The target is the Core-binding (CB) domain-containing protein from a Candidatus Bathyarchaeota archaeon.

Target sequence: MGIYDYEERLRWYRRIIKHLRNSGLALRFLDHLAVLGLSVARISKYASHLPALLRVIDFDLADATREYVERVVAWINSQPYKEWTKHDKKLVLRKLIQYAKYGSCEKRG

Starting nanobody, numbered sequentially along the chain: QLQLVESGGGLVQAGGSMRLSCAASRNIISHVMGWHRQAPGKQRELVAKIYLHVTGVADSVKGRFTISRDNTKNTVYLQMNSLKVEDTAVYYCAADDVLTEAPYWGQGTQVTVSS

Computed backbone of the complex, before any changes:
């Protein structure tokens, strides 16, 4: 498994995500990013953050409320992550919630 | 916090088989468990990984090595078949907690494949 094989990395993450809560919506979200024209490398980066997020999210994404999302953000902030990792996870969370609510999200991230 | 102890290494003839075990000190259900190896003078490389029942193996060992887990024993296994001299290395068990992304490593076990 090569360190620069983003397609293989994305396949690994997609296989993991299948077994987590909200998996269907999360996988469709990744497919939507490809429709928006994001590179496989960028999609793989988004996918790398999803396992942690989907494990922390204990609600159906379609039923997300501001209070539920704020709890997930607080959890991200409390982790011993580097600041750029916290930023990236919050960005992925925001786009995932946008997708769950509206069927689309902003391309630029 | 999480301790990993490898066992099962040793000397084996080329073409033979060997099974490595990695016993974890606590529940590993939330971890990506993996086996890495380091041959003399080389960098450590990923050999196989498992999360839940989803597995991946390095191309160099595909078809020969199989990773598995027994959650009731908090143990991960690496079944190595059709061993080659090139598989000679110290094999390390690794755990990566999906939530915290904190890595844990075992002490390693030597595998020596003789021709």
């Amino acid at each position: 498994m090569g360190i620069y094989d983003y397609e293989e990395r994305l396949r690994w993450y997609r296989r993991i995500i299948k077994h987590l809560r909200n998996s269907g919506l999360a996988l469709r979200f990744l497919d939507h990013l490809a429709v928006l024209g994001l590179s496989v490398a960028r999609i793989s980066k988004y996918a790398s953050h999803l396992p942690a997020l989907l494990r922390v999210i204990d609600f159906d994404l379609a039923d997300a409320t501001r209070e539920y999302v704020e709890r997930v953000v607080a959890w991200i902030n409390s982790q011993p992550y580097k600041e750029w990792t916290k930023h990236d996870k919050k960005l992925v969370l925001r786009k995932l919630i946008q997708y769950a609510k509206y069927g689309s999200c902003e391309k630029r991230g | 916090q999480l301790q990993l102890v490898e066992s099962g290494g040793g000397l084996v003839q080329a073409g033979g088989s060997m099974r490595l075990s990695c016993a974890a000190s606590r529940n590993i259900i939330s971890h990506v468990m993996g086996w890495h190896r380091q041959a003399p003078g080389k960098q450590r490389e990923l050999v196989a990984k498992i999360y839940l029942h989803v597995t991946g193996v390095a191309d160099s060992v595909k078809g020969r090595f199989t990773i598995s887990r027994d959650n009731t024993k908090n143990t991960v296994y690496l079944q190595m078949n059709s061993l080659k001299v090139e598989d000679t290395a110290v094999y390390y068990c690794a755990a990566d907690d999906v939530l915290t992304e904190a890595p844990y490593w075992g002490q390693g076990t030597q595998v020596t494949v003789s021709s």

All structures and effects on binding described here are computed predictions, not laboratory measurements.

Does E101L in the binder weaken or strengthen binding to the target? It greatly weakens predicted binding. In the starting design, Glu101 of the CDR3 loop rests against the target's Tyr81 and forms a salt bridge with its Lys89. Leucine has no charge to pair with lysine, which may explain why this variant cannot be placed reliably on the target. The start remains the parent sequence, the best design so far, on which the next variant is built.

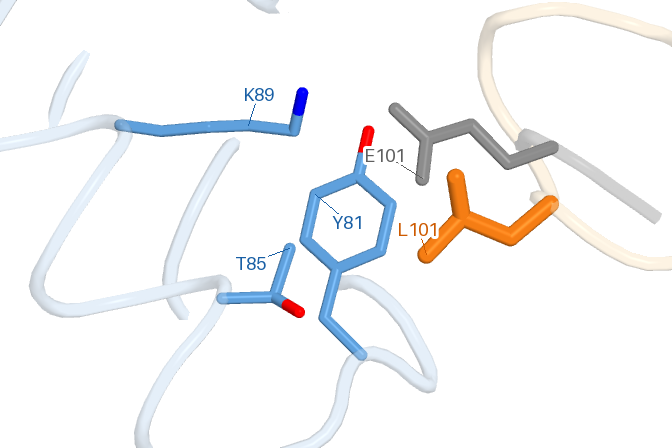
E101L laid onto the parent's pose, with the old side chain gray, the new one orange and the target's Tyr81, Thr85 and Lys89 blue. Here and below, any dashes link polar atoms that lie close in one sampled model; the description keeps to bonds found in a majority of the models.

How would binding shift if the binder took on T55Q+E101I? It would likely weaken a great deal. The binder's Thr55, in CDR2, makes a backbone hydrogen bond to the target's Arg15, while its Glu101 pairs with the target's Lys89. With both replaced, no dependable complex emerges. Isoleucine removes the charge just as leucine does, so that loss could be enough, and the effect of Gln55 is unknown. Neither change is kept.

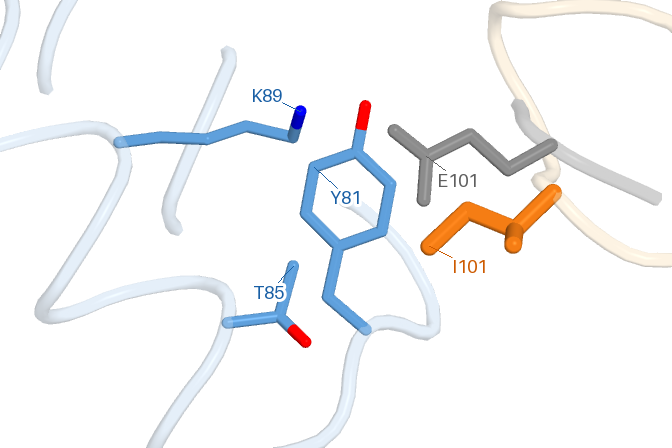
E101I laid onto the parent's pose, beside the target's Tyr81, Thr85 and Lys89.

True or false: H53V strengthens binding to the target? False; predicted binding is essentially unchanged. His53 in CDR2 lies against the target's His19, which the smaller valine only grazes. Giving up most of this contact at no clear cost suggests that it contributes little overall. The parent sequence stays as it is.

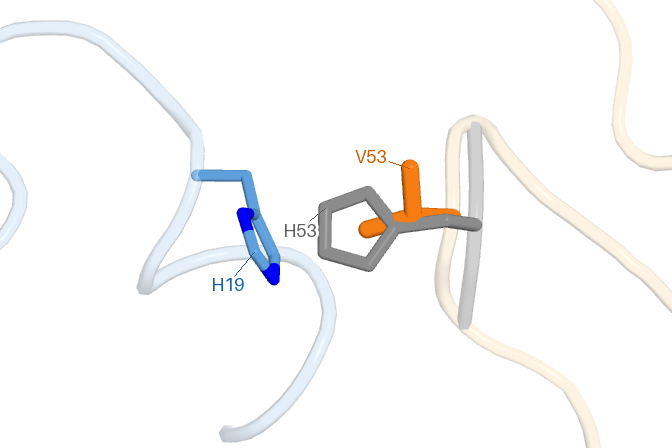
H53V next to the target's His19.

In your opinion, does G56L push the binder's affinity up or down? Up, according to the prediction. Gly56 in CDR2 has no side chain and hardly reaches the target's Trp12, whereas leucine settles against both Trp12 and Glu8 on the target helix. Covering more of the broad tryptophan ring with a nonpolar group probably accounts for the gain, even though the binder's Glu101 loses its packing against the target's Tyr81. G56L joins the parent sequence.

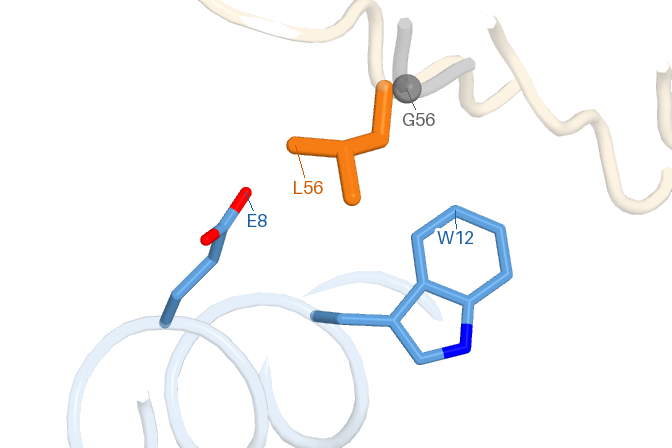
G56L with the target's Glu8 and Trp12.

Does binding rise after E101L, now that the binder carries Leu56? No, it is predicted to fall sharply. In this parent sequence, Glu101 holds only its salt bridge to the target's Lys89, yet replacing it again leaves the binding geometry uncertain. This points to the charge pair as the important feature, one that the added packing in CDR2 apparently cannot replace. Glu101 stays.

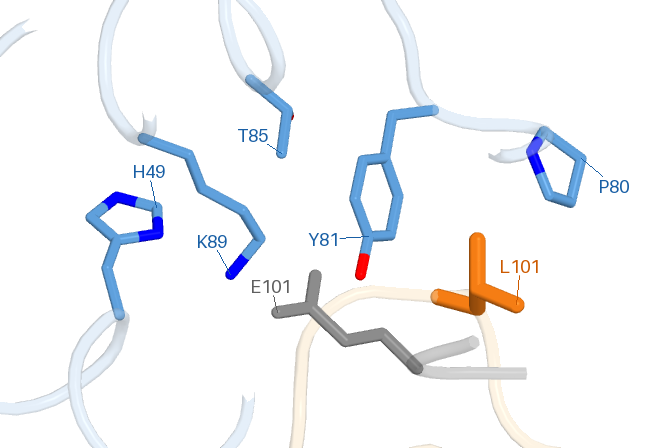
E101L among the target's His49, Pro80, Tyr81, Thr85 and Lys89.

Should the L56D variant bind the target worse than the parent sequence? Yes, it is expected to bind far worse. The binder's Leu56 lies across the target's Glu8 and Trp12, and with aspartate there the model finds no convincing arrangement. A short, charged side chain is a poor cover for an aromatic ring, and it may also repel the target's glutamate. Leu56 is retained.

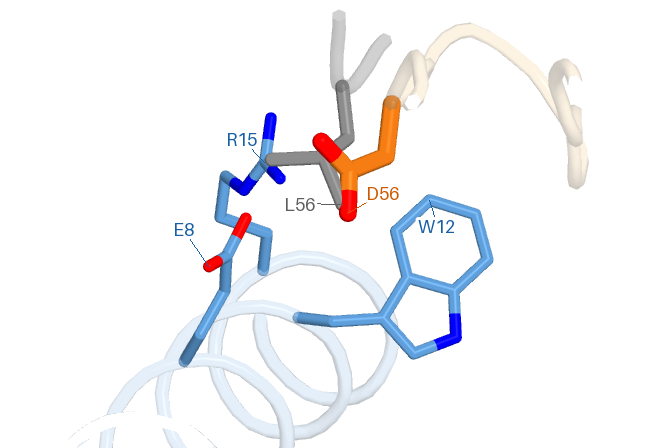
L56D near the target's Glu8, Trp12 and Arg15.

Does H53G weaken or strengthen binding? It strengthens the modelled binding. The binder's His53 leans on the target's His19, while glycine makes no lasting contact at all. Elsewhere, the binder's Glu101 regains its packing against the target's Tyr81. The local contacts do not explain the gain, though glycine may let CDR2 turn in a way that neither histidine nor valine easily allows. H53G is carried forward alongside G56L.

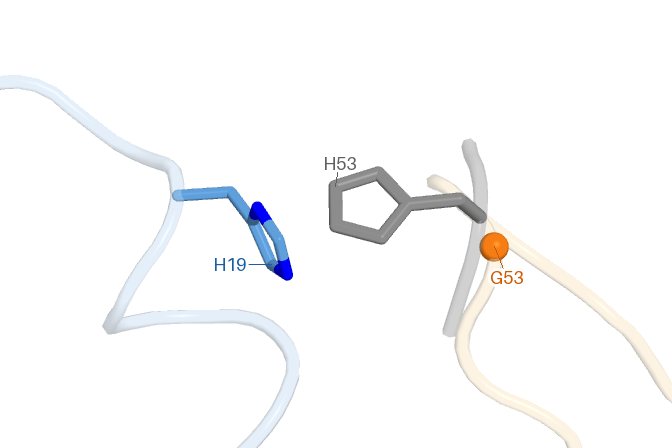
H53G beside the target's His19.

How would binding shift with Y51A? It would probably become much weaker. Tyr51 in CDR2 nestles against the target's Trp12 and Ile16 and hydrogen bonds to its Arg55. Alanine removes both ring and hydroxyl, and the binder no longer has a well-defined position. A methyl group is presumably too small to cover this nonpolar patch, and the change is dropped.

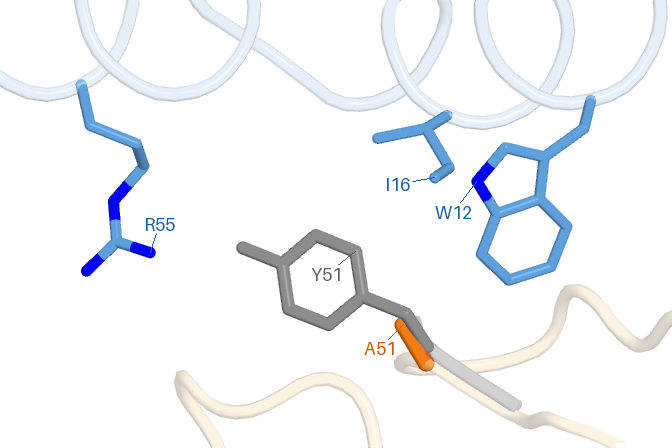
Y51A laid onto the parent's pose, with the target's Trp12, Ile16 and Arg55.

True or false: L52T strengthens binding? False; computed binding gets far weaker. Leu52 in CDR2 presses against the target's His19, but the shorter, more polar threonine keeps no consistent contact with the target. Leucine's nonpolar reach seems to matter here, although the neighbouring binder position does well with no side chain. The parent sequence keeps Leu52.

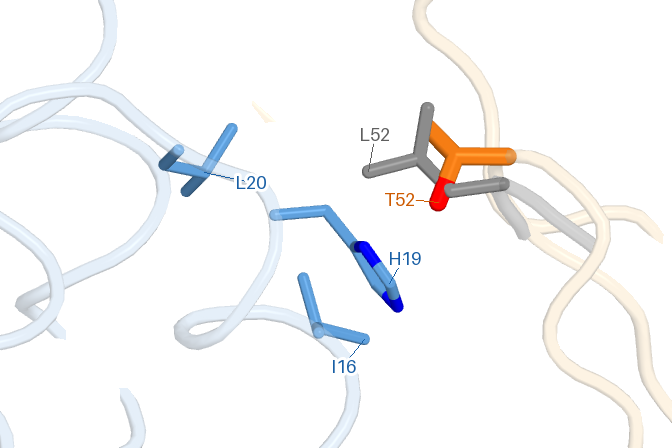
L52T with the target's Ile16, His19 and Leu20.

Would you say K49V+I50F pushes affinity up or down? Down, by a large predicted margin. In CDR2, Lys49 lies against the target's Trp12 and Ile50 just brushes it, whereas the variant yields no trustworthy complex. Valine lacks the long carbon chain that lysine can lay along a ring, and a bulky phenylalanine could distort the base of the loop. Either change might be responsible, and neither is kept.

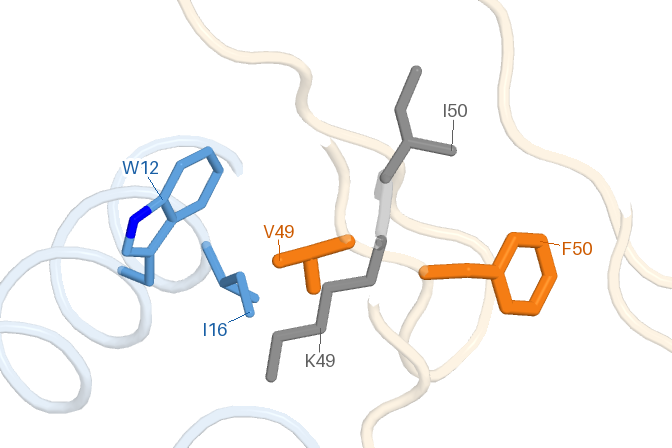
K49V+I50F near the target's Trp12 and Ile16.

Does binding rise after L56D when the binder also carries Gly53? No, it again falls steeply in the prediction. Leucine's packing against the target's Glu8 and Trp12 gives way to an unresolved placement of the binder. The same result in two backgrounds supports the idea that a short acid is unsuited to this spot. The parent sequence is unchanged.

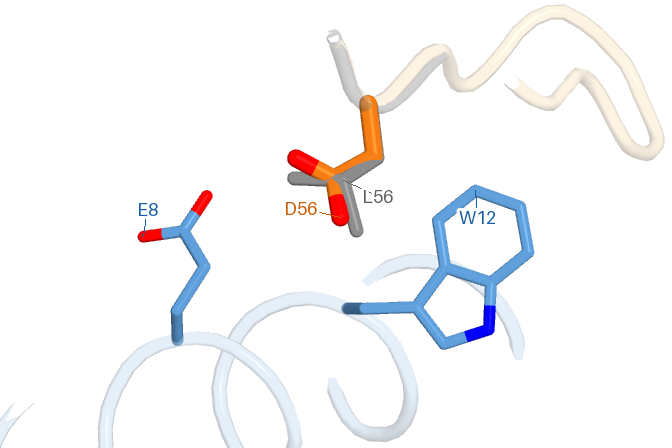
L56D laid onto the parent's pose, beside the target's Glu8 and Trp12.

Should V32I+L56G bind worse than the parent sequence? Yes, much worse, as modelled. Val32 in CDR1 contacts the target's Trp12, and isoleucine does too. Returning binder position 56 to glycine, however, loses the target's Glu8 and leaves only a faint touch on its Trp12. That is the likelier cause, given the earlier result for G56L, although a cost from Ile32 cannot be excluded. Both changes are set aside.

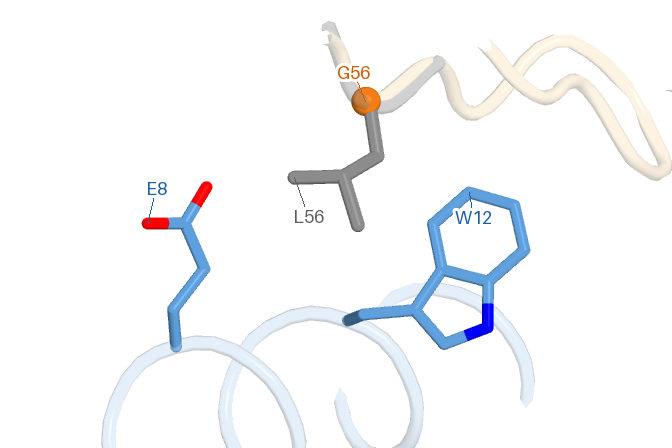
L56G with the target's Glu8 and Trp12.

Does Y51E+L52F weaken or strengthen binding? It is predicted to weaken it severely. In the parent sequence, Tyr51 meets the target's Trp12, Ile16 and Arg55, and Leu52 meets the target's His19. The variant has no credible docked arrangement. Glutamate could in principle pair with arginine, but it brings a charge to a nonpolar patch, and phenylalanine may not fit where leucine does. The two effects cannot be separated, and neither change is adopted.

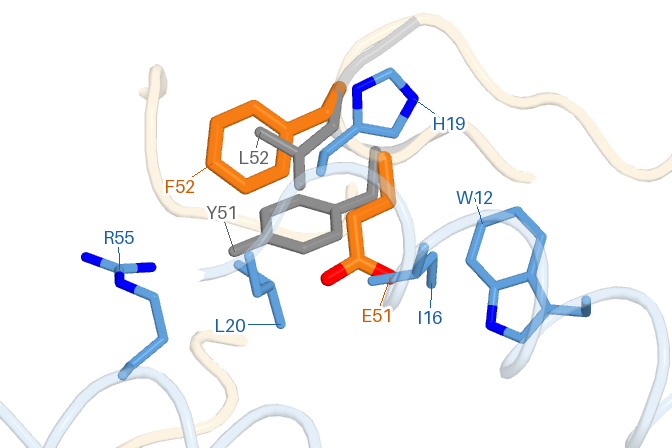
Y51E+L52F laid onto the parent's pose, with the target's Trp12, Ile16, His19, Leu20 and Arg55.

How would binding shift if the binder took on Y51F+L56G? It would likely be far weaker. Phenylalanine keeps the ring of the binder's Tyr51 but lacks a hydroxyl to bond with the target's Arg55, and glycine removes the side chain covering the target's Glu8 and Trp12. The model cannot position this variant with confidence. Since glycine is already the poorer choice at position 56, the result does not show that the hydroxyl is essential. The parent sequence stands.

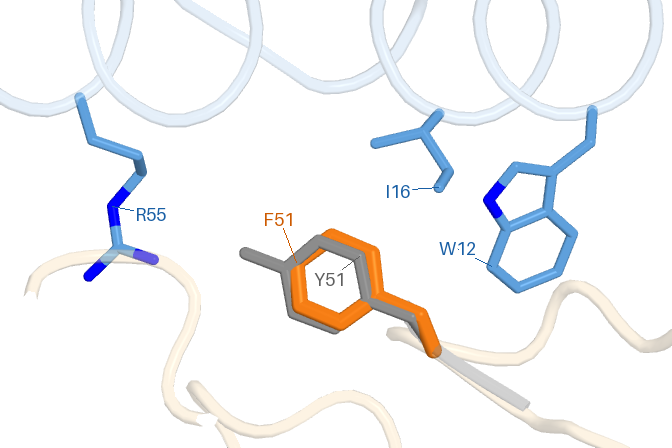
Y51F laid onto the parent's pose, near the target's Trp12, Ile16 and Arg55.

True or false: E101D strengthens binding? False; predicted binding gets weaker. The binder's Glu101 rests on the target's Tyr81 and bridges to its Lys89, while aspartate, one carbon shorter, scarcely reaches either. The loss is milder than with leucine, suggesting that the charge helps but needs glutamate's length to work fully. Glu101 is kept.

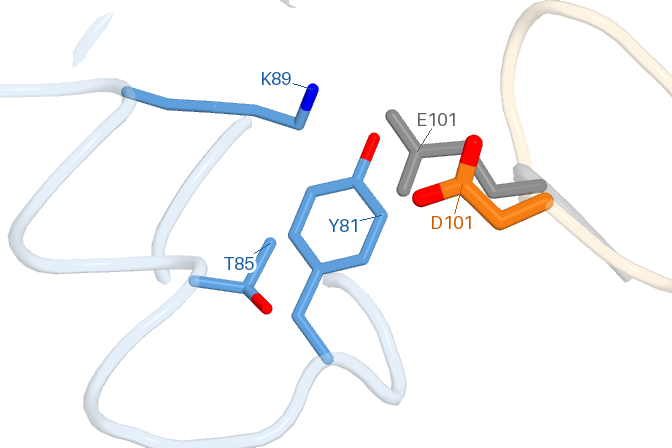
E101D with the target's Tyr81, Thr85 and Lys89.

Do you think S30D+P103S pushes affinity up or down? Up, and the predicted gain is large. Ser30 in CDR1 only skims the target's Arg55, whereas aspartate forms a salt bridge with it, and the binder's Tyr51 gives up its hydrogen bond to that arginine. Binder position 103, in CDR3, has no persistent target contact as either proline or serine. The new charge pair is a plausible explanation, but Ser103 could alter the loop's shape, and neither change is tested alone. Both enter the parent sequence.

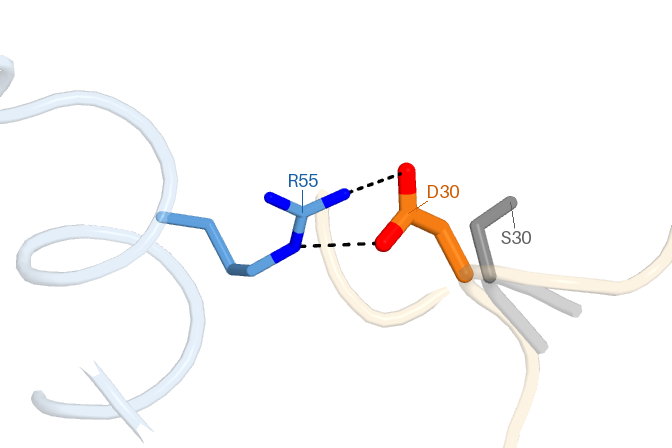
S30D beside the target's Arg55.

Does binding rise after E101Y? No, computed binding falls a long way. The binder's Glu101 engages the target's Tyr81 and Lys89, and with tyrosine in its place no clear binding mode appears. A ring might seem a good partner for Tyr81, but it is bulky and cannot make the salt bridge, consistent with the other uncharged replacements. The change is discarded.

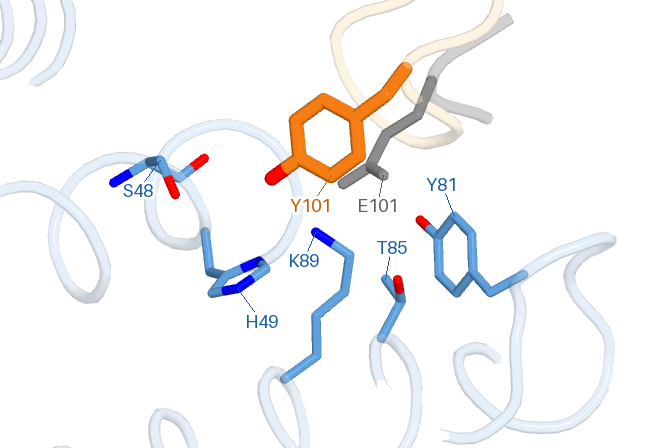
E101Y laid onto the parent's pose, among the target's Ser48, His49, Tyr81, Thr85 and Lys89.

Should Y51W+T100M bind worse than the parent sequence? Yes, it is predicted to be far worse. The binder's Tyr51 still fits against the target's Trp12 and Ile16, while Thr100 in CDR3 lightly touches the target loop of Gln79, Pro80 and Tyr81. With both enlarged, the complex is poorly defined. Crowding at either site could be the cause, and neither change is carried forward.

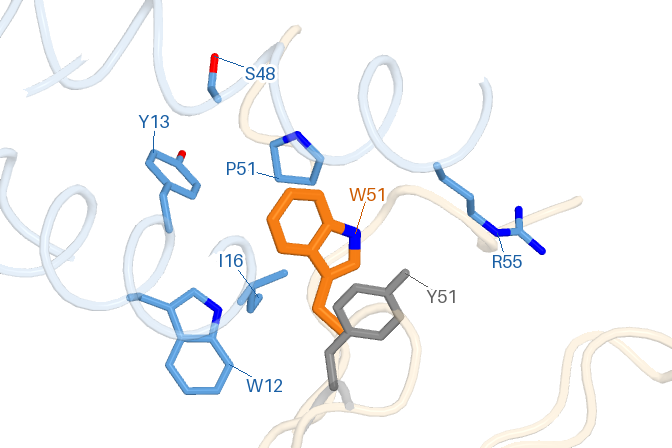
Y51W among the target's Trp12, Tyr13, Ile16, Ser48, Pro51 and Arg55.

Does T100F weaken or strengthen binding? It greatly weakens modelled binding. Where the binder's Thr100 only grazes the target's Gln79, Pro80 and Tyr81, phenylalanine lies against Gln79, and the binder's Val98 gains contact with the target's Ala52. These added contacts do not explain the loss, though a large ring may strain the fit of CDR3. Thr100 stays.

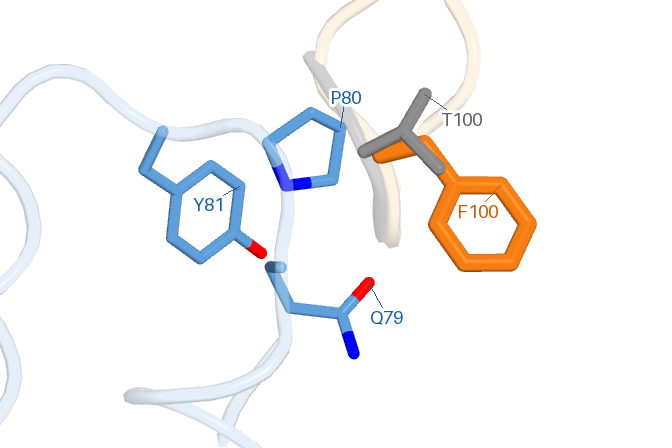
T100F with the target's Gln79, Pro80 and Tyr81.

The best design overall carries S30D+H53G+G56L+P103S. It has a confidently modelled interface and is predicted to bind far better than the start.

Its sequence: QLQLVESGGGLVQAGGSMRLSCAASRNIIDHVMGWHRQAPGKQRELVAKIYLGVTLVADSVKGRFTISRDNTKNTVYLQMNSLKVEDTAVYYCAADDVLTEASYWGQGTQVTVSS

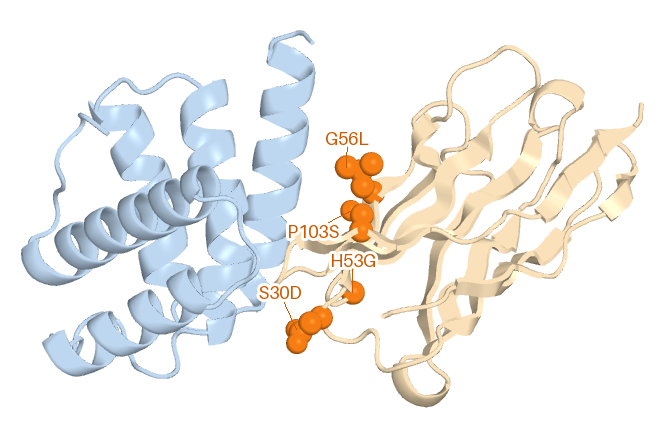
The whole final complex, with the target pale blue, the binder pale orange and the side chains that differ from the start as orange spheres.

The predictions favor a binder that surrounds the target's Trp12 with nonpolar surface, supplied here by Val32, the carbon chain of Lys49, Tyr51, Val54 and Leu56. Nearby, they favor leucine at binder position 52, against the target's His19 and Leu20, and glycine at 53. They also favor acids facing two of the target's positive charges: the full length of Glu101 for Lys89, and Asp30, tested only together with Ser103, for Arg55.

Other contacts complete the interface without being tested individually. The binder's Thr55 makes a backbone hydrogen bond to the target's Arg15, and its Val98 meets the target's Pro51. Its Leu99 sits against the target's Ala52, Arg55 and Trp75, with a backbone hydrogen bond to Tyr81.

On the binder, the predictions argue against an uncharged or shorter residue at 101, aspartate or glycine at 56, alanine at 51, threonine at 52 and phenylalanine at 100. They reward a suitable size and charge at each position more consistently than extra contact alone.